Biochemist: A leucine in one of the target's loops sits against the nanobody's framework in the starting model. The target is a PRC-barrel domain-containing protein from Arthrobacter: MTQRQDIHELQDATAWDSKDHKLGLVGQVHRDKDTGRLAWITVSLGLLETREHFIPLAGARVEGTNVHVAYDHDTIKDSPHIDIEPEMGLSPDDEAKLSRYYGL

The starting nanobody is: QVQLVESGGGLVQAGGSLRLSCAASGSTSGIRAMGWYRQAPGKQRELVAAINRKSDIEYGDFVKGRFTISRGNAKNTVYLQMNSLSVEDTAVYYCAALVRLPNGKSYMYWGQGTQVTVSS

Modelled complex:
């Protein structure tokens, strides 16, 4: 399995949904605290908005500066809102909420 | 620490054209996207156009091909070419920049706005 270990390599990559429609640029990248592997990214779905949506990297394909995620746009648009302080990571409650929503 | 300075607004006759400019200064390396919102009296602020660092572009539905956003060579300046203006385009136009700070959070910065008035 090939997964990037450097968070900076995924920042500003272009994210694509499961139907290869463009989602936007990757904002934040978060690791799974148990495995240390990259587990989540965020994107903004509009070019000029601060709201970002969390998307699992499970099932994602990374090719150069592109990340193809395993979920479609509408699923991501309806995902729960998570407000996370920088460098704090996802709380157990927030991660559970996201995992439940995405069926993980 | 991003300052946005708009220019180019004013009075124009219906059917006419204007070009708005916005220059960003300060800590501009974190700018992810720039663009324009507008607000007419008694209405909510609405997206006019946006452009990001990779030159992806988004327009508000009302634009219908009449306006064009572009970026200057320095990439900290955006332009809005406004053609076929009508009275309904009368509003204050605000430059906006989406900035990601070193702490990882994104913030929206706004200019002071420039008035566009379209007379019949």
């Amino acid at each position: 399995m090939t997964q990037r270990q450097d968070i900076h390599e995924l920042q500003d990559a272009t994210a694509w949904d499961s139907k290869d429609h463009k989602l936007g640029l990757v904002g934040q990248v978060h690791r799974d605290k148990d495995t240390g592997r990259l587990a989540w990214i965020t994107v903004s779905l509009g070019l000029l908005e601060t709201r970002e949506h969390f998307i699992p990297l499970a099932g994602a394909r990374v090719e150069g500066t592109n990340v193809h995620v395993a979920y479609d746009h509408d699923t991501i648009k309806d995902s729960p809102h998570i407000d996370i302080e920088p460098e704090m990571g996802l709380s157990p409650d927030d991660e559970a909420k996201l995992s439940r929503y995405y069926g993980l | 620490q991003v300052q946005l300075v708009e220019s180019g607004g004013g009075l124009v006759q219906a059917g006419g054209s204007l070009r708005l400019s916005c220059a960003a200064s300060g800590s501009t390396s974190g700018i992810r996207a720039m663009g324009w919102y507008r607000q007419a009296p008694g209405k909510q602020r609405e997206l006019v156009a946006a452009i990001n660092r990779k030159s992806d572009i988004e327009y508000g539905d009302f634009v219908k091909g009449r306006f064009t956003i572009s970026r200057g060579n320095a990439k900290n300046t955006v332009y809005l070419q406004m053609n076929s203006l009508s009275v309904e385009d009368t509003a204050v136009y605000y430059c906006a920049a989406l900035v990601r700070l070193p702490n990882g959070k994104s913030y929206m910065y706004w200019g002071q706005g420039t008035q566009v008035t379209v007379s019949s």

Structural biologist: That is target L48, numbering each chain sequentially rather than by an antibody scheme. All structures here, and all verdicts on binding, are computed rather than measured.

Biochemist: Would you class binding with the nanobody mutations A33Y+R53K+D56S as increased, decreased or unchanged?

Structural biologist: Greatly decreased, in the prediction. Originally A33 rests against target L48 and D56 forms a salt bridge with target K22, while R53 has no steady partner. The candidate cannot be placed reliably, so the cause stays open.

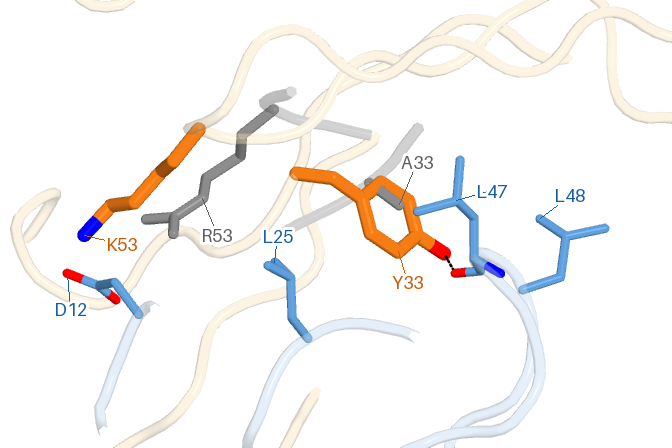
A33Y+R53K near target D12, L25, L47 and L48, with old side chains gray, new ones orange and target residues blue. Each close-up shows one of several predicted models, with close polar atoms joined by dashes; the text goes by what most predictions agree on, which may be fewer bonds.

Biochemist: How does R53M+S106T affect recognition of the target?

Structural biologist: Predicted recognition improves, making this the current lead. In CDR2, M53 lies against target D12 and L25, whereas position 106 in CDR3 still only grazes the target. Methionine's nonpolar packing probably helps, though neither mutation appears alone.

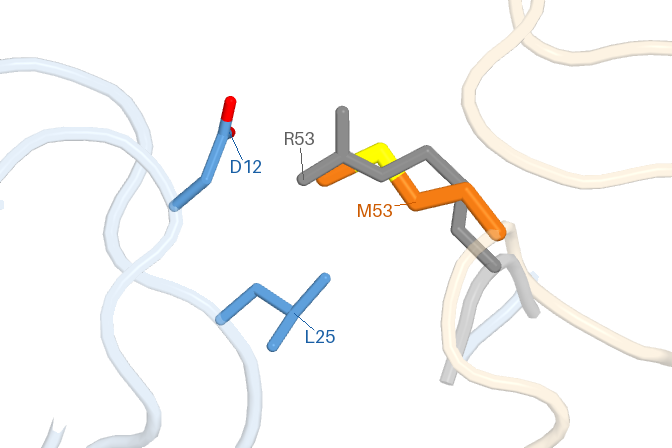
R53M beside target D12 and L25.

Biochemist: Does G35F+G104V reduce binding relative to that lead?

Structural biologist: Yes, predicted binding falls sharply. G35 in CDR1 only brushes target L48, and G104 in CDR3 target P86. Larger residues may crowd the interface or strain the backbone, but there is no trustworthy pose to inspect.

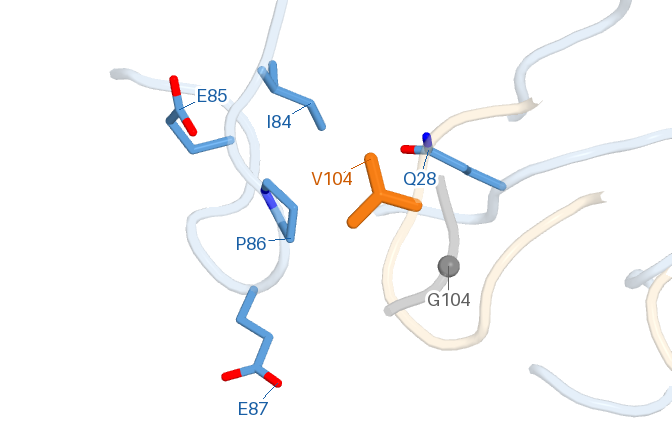
G104V with target Q28 and I84 through E87.

Biochemist: Is G35A+G104I+T106S an improvement?

Structural biologist: No, a large predicted regression. A35 meets target L48, I104 reaches target Q28 and F54, and S106 pairs backbones with target T50. But the nanobody shifts, losing R32's salt bridge to target D12 and Y37's hydrogen bond to target L48.

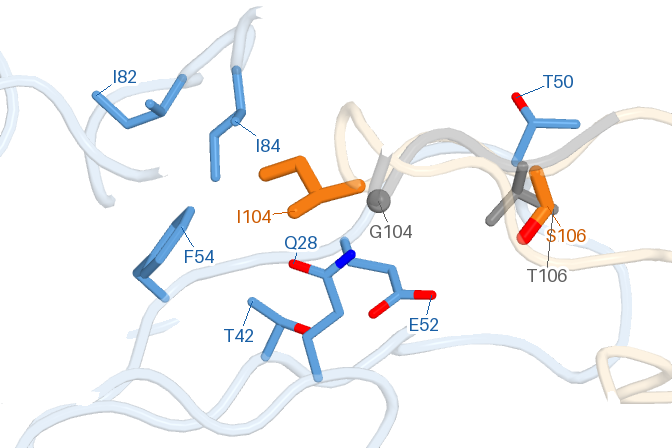
G104I+T106S near target Q28, T50 and F54, with the old binder laid onto the new pose.

Biochemist: Briefly, how does N52Y+G104L change binding?

Structural biologist: It severely erodes predicted binding. Y52 packs against target L25 and L47, and L104 against target P86, all faint contacts before. However, M53 loses its packing and K54 its hydrogen bond to target D12, so the tyrosine may displace its CDR2 neighbours.

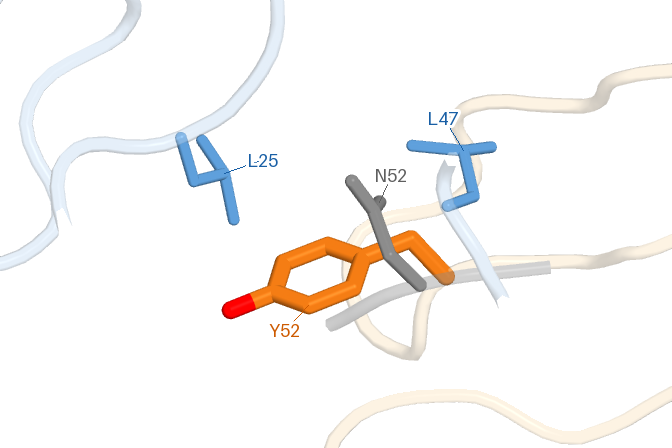
N52Y beside target L25 and L47.

Biochemist: How would you classify binding with M34F+E58V?

Structural biologist: Decreased, by computation. V58 still touches target L47 but cannot hydrogen-bond to its backbone as glutamate does, and Y37's bond to target L48 also goes. Position 34 stays peripheral.

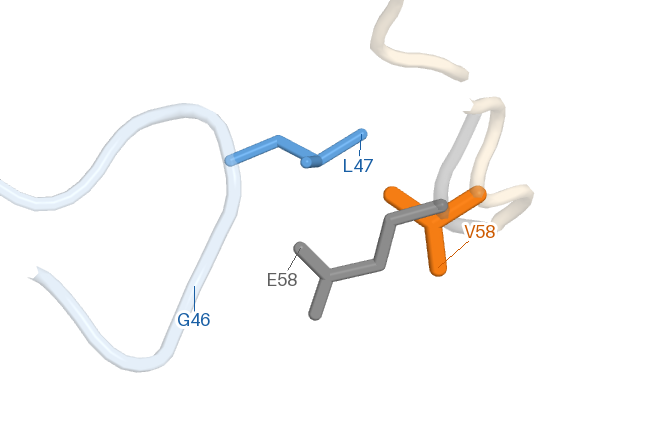
E58V beside target G46 and L47.

Biochemist: Can you help me understand recognition with D56P+I57T+L98W?

Structural biologist: It is predicted to suffer badly. Proline removes D56's charge beside target K22, tryptophan adds bulk where L98 meets target E49 and T50, and I57 has little contact to lose. Without a dependable pose, I cannot apportion blame.

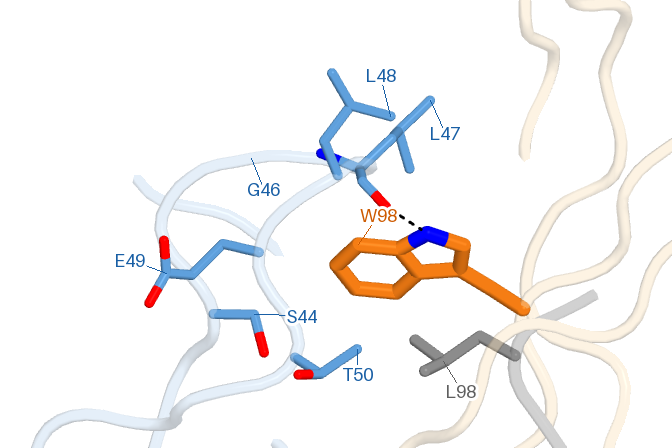
L98W with target S44 and G46 through T50.

Biochemist: Does L98A+M108L weaken binding?

Structural biologist: No, predicted binding holds, and the current lead stays. In CDR3, position 98 trades target E49 and T50 for L48, while position 108 keeps only target L48. New hydrogen bonds from R32 to the backbone of target L25 and V26 may offset the losses.

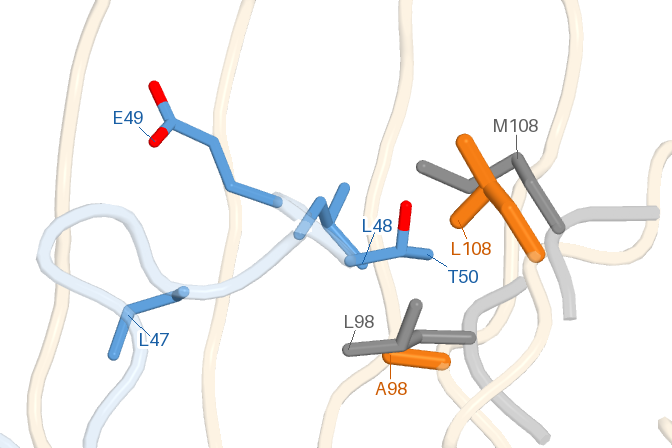
L98A+M108L beside target L47 through T50.

Biochemist: Does D56S+E58R represent an improvement?

Structural biologist: No, a modelled regression. The salt bridge to target K22 becomes a serine hydrogen bond, and position 58 bonds to the backbone of target L45 instead of L47. Removing two acids near a target lysine is plausibly unfavorable.

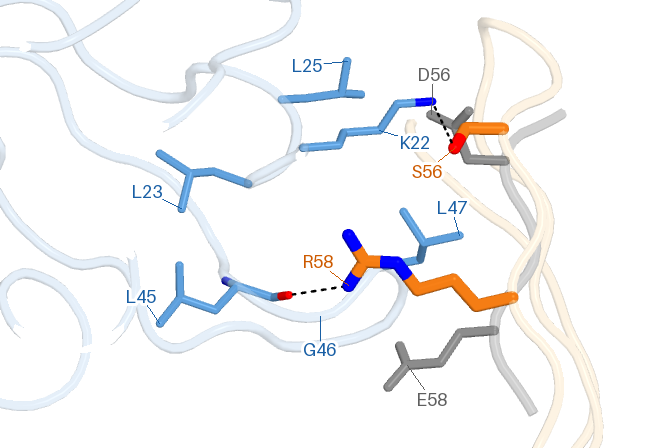
D56S+E58R near target K22, L45 and L47.

Biochemist: What does A50I+D56M do?

Structural biologist: It greatly erodes expected binding. Small A50 fits against target L48, where isoleucine may be too large, and methionine cannot replace D56's salt bridge. Both are inferences, as no convincing complex emerges.

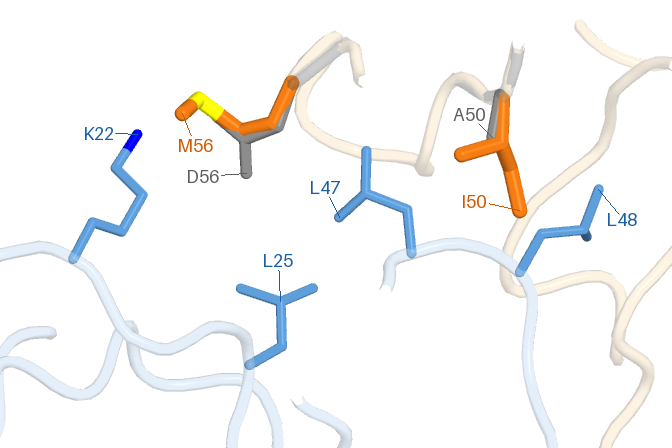
A50I+D56M near target K22, L47 and L48, with the variant laid onto the earlier design's pose.

Biochemist: Is binding increased, decreased or unchanged with K105Y+T106L?

Structural biologist: Increased, in the prediction, and this becomes the current lead. Position 105 exchanges a salt bridge with target E85 for packing against target P86, and L106 settles onto target T50 and E52, which threonine hardly reaches. R100 also gains a salt bridge to target E52. Aromatic rings often pack well against proline, but the mutations share the credit.

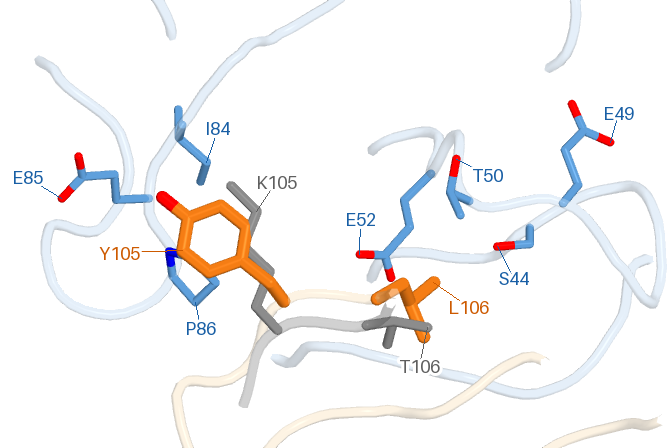
K105Y+T106L near target T50, E52, E85 and P86.

Biochemist: What happens to recognition with L98T+G104K+L106T?

Structural biologist: Modelled recognition suffers. Position 98 moves from target E49 and T50 to L48 and E49, T106 gives up leucine's packing, and K104 remains marginal. Leaving target T50 less covered may be the cost.

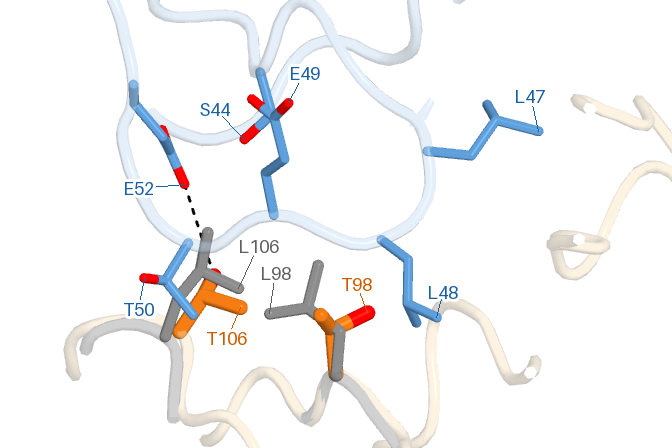
L98T+L106T near target L48, E49, T50 and E52.

Biochemist: Does M34R+Y105K+L106N reduce binding?

Structural biologist: Yes, it reduces predicted binding. K105 hydrogen-bonds to target I84's backbone and N106 to target E52, while R34 stays peripheral. Those bonds apparently do not repay the packing lost at 105 and 106, perhaps because water competes for them.

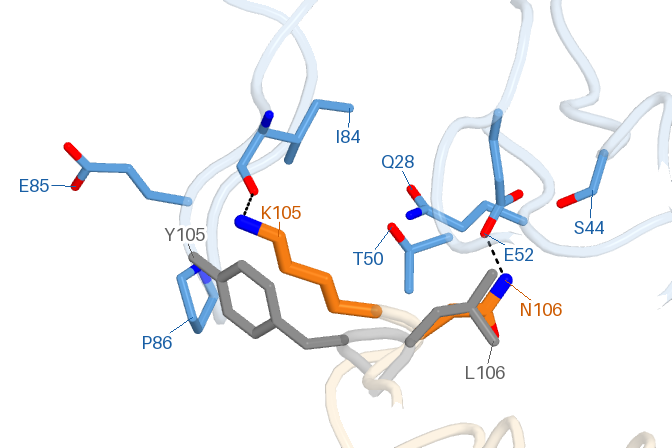
Y105K+L106N near target E52, I84 and P86.

Biochemist: Is E58L+A97W an advance on the current lead?

Structural biologist: No, a computed step back. L58 contacts target G46 and L47 but forfeits the backbone hydrogen bond, as valine does. W97, despite its size, only skims target L48.

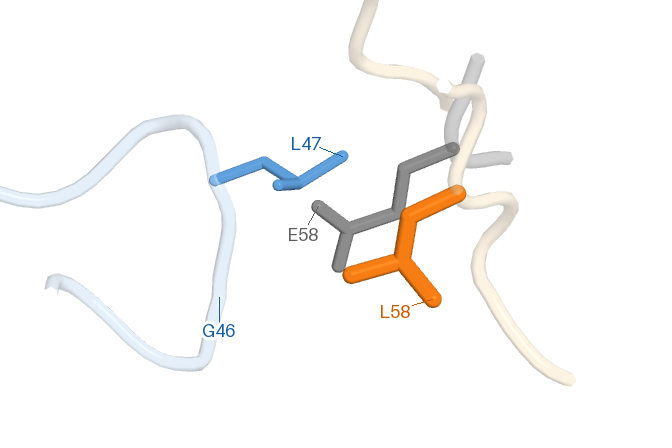
E58L beside target G46 and L47.

Biochemist: How, in short, does M53F+I57T+L108 as a combination, that is M53F+I57T+M108L, change binding?

Structural biologist: It boosts predicted binding and becomes the current lead. F53 keeps methionine's partners, target D12 and L25, and its flat ring may cover them better. T57 stays marginal, and L108 retains target L48 but releases T50. A33 and L98 also gain packing on the target's leucine pair, so the credit is unassigned.

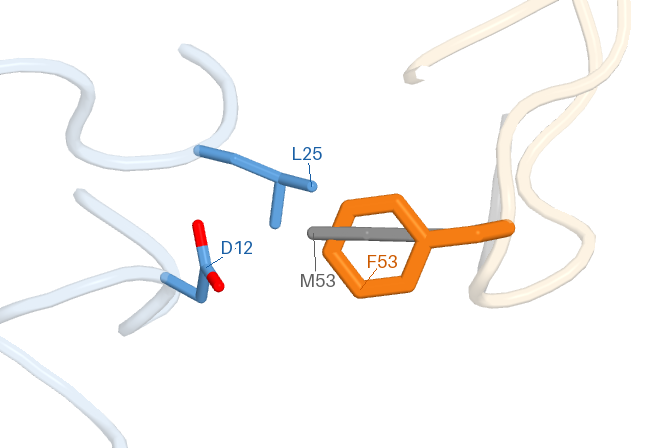
M53F beside target D12 and L25.

Biochemist: Which way, if any, does L98F+Y105F move binding?

Structural biologist: Far down, in the prediction. F98 keeps target T50 but loses L48. F105 still packs against target I84 and P86, but lacks the hydroxyl, and the current lead's hydrogen bond to target I84's backbone disappears. R100 also switches its salt bridge from target E52 to D12.

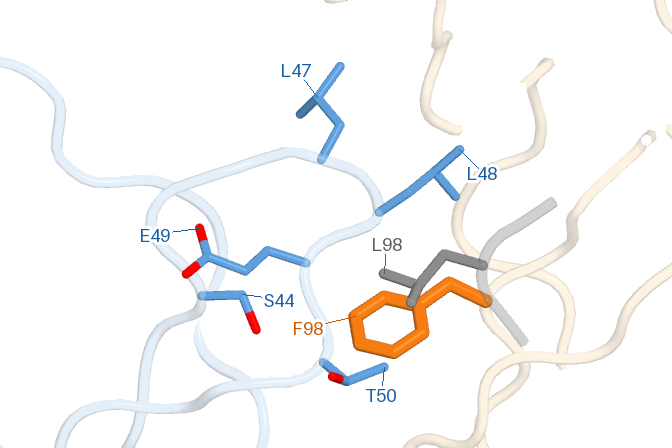
L98F near target L48, E49 and T50.

Biochemist: How well does the D56I+L98V+Y105K candidate recognise the target?

Structural biologist: Less well, as modelled. I56 loses the salt bridge to target K22, V98 keeps target L48 but not T50, and K105 scarcely engages the loop that tyrosine holds. Any of these could contribute.

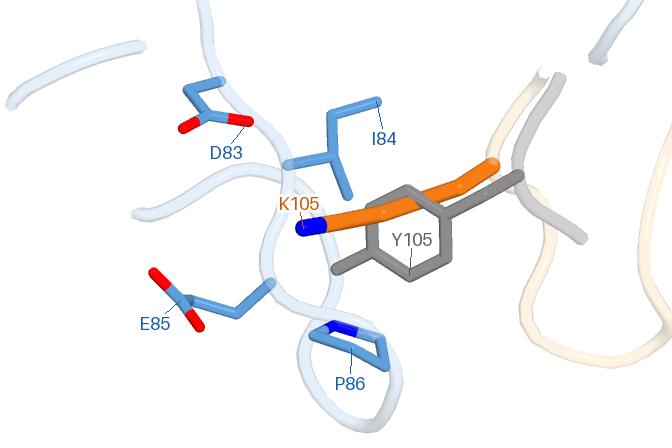
Y105K beside target D83 through P86.

Biochemist: Does A50E+Y105W+L106Q lower binding?

Structural biologist: Yes, predicted binding drops steeply. W105 packs along target I84 to P86 without tyrosine's hydrogen bond, while Q106 bonds to target S44 and T50. E50 puts a charge against target L47 and L48, a likely penalty, and E58 loses its backbone bond there.

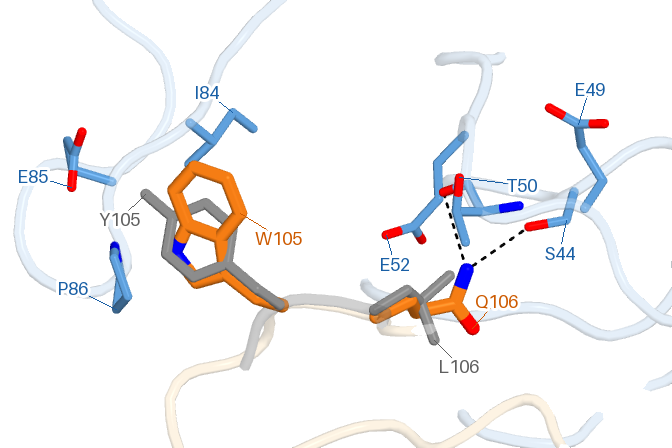
Y105W+L106Q near target S44, T50, I84 and P86.

Biochemist: Does I51N+F53M+R100Q improve binding?

Structural biologist: No, it is a large predicted regression. M53 loses hold of target D12 and L25, and Q100 of target G27 and E52, while N51 remains peripheral. Methionine does pack in earlier candidates, so its detachment probably depends on the accompanying mutations.

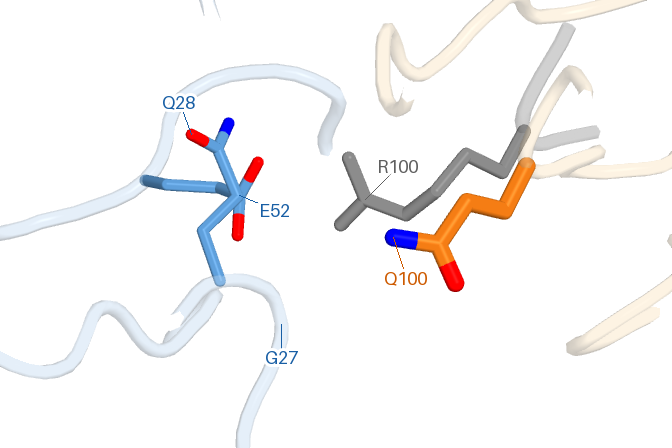
R100Q near target G27, Q28 and E52.

Biochemist: Which candidate ranks highest overall?

Structural biologist: The one carrying R53F+I57T+K105Y+S106L+M108L relative to the start, with far better predicted binding and a confidently modelled interface: QVQLVESGGGLVQAGGSLRLSCAASGSTSGIRAMGWYRQAPGKQRELVAAINFKSDTEYGDFVKGRFTISRGNAKNTVYLQMNSLSVEDTAVYYCAALVRLPNGYLYLYWGQGTQVTVSS

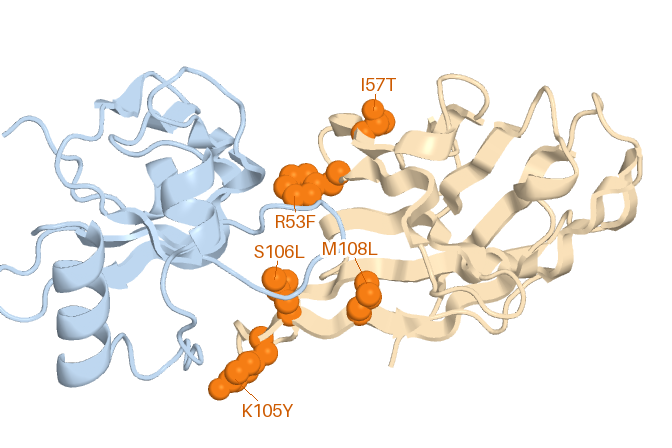
The whole final complex, with the target pale blue, the binder pale orange and side chains that differ from the start as orange spheres.

Biochemist: So what does this target want from a binder?

Structural biologist: The predictions favor a largely nonpolar cradle for target L47 and L48, formed by binder A33, Y37, A50, L98 and L108. Around it, they favor phenylalanine at 53 against target D12 and L25, tyrosine at 105 for packing and hydrogen bonding around target I84 and P86, and leucine at 106 over target T50 and E52. They also favor keeping the charged anchors: R32 with target D12, D56 with target K22, R100 with target E52, and E58 with target L47's backbone.

They disfavor replacing the binder's glycines at 35 and 104, adding bulk or charge at 50, putting aromatics at 52 or 98, and removing the acids at 56 and 58. Because the mutations come in groups, these warnings are patterns across candidates, and none proves the effect of one substitution.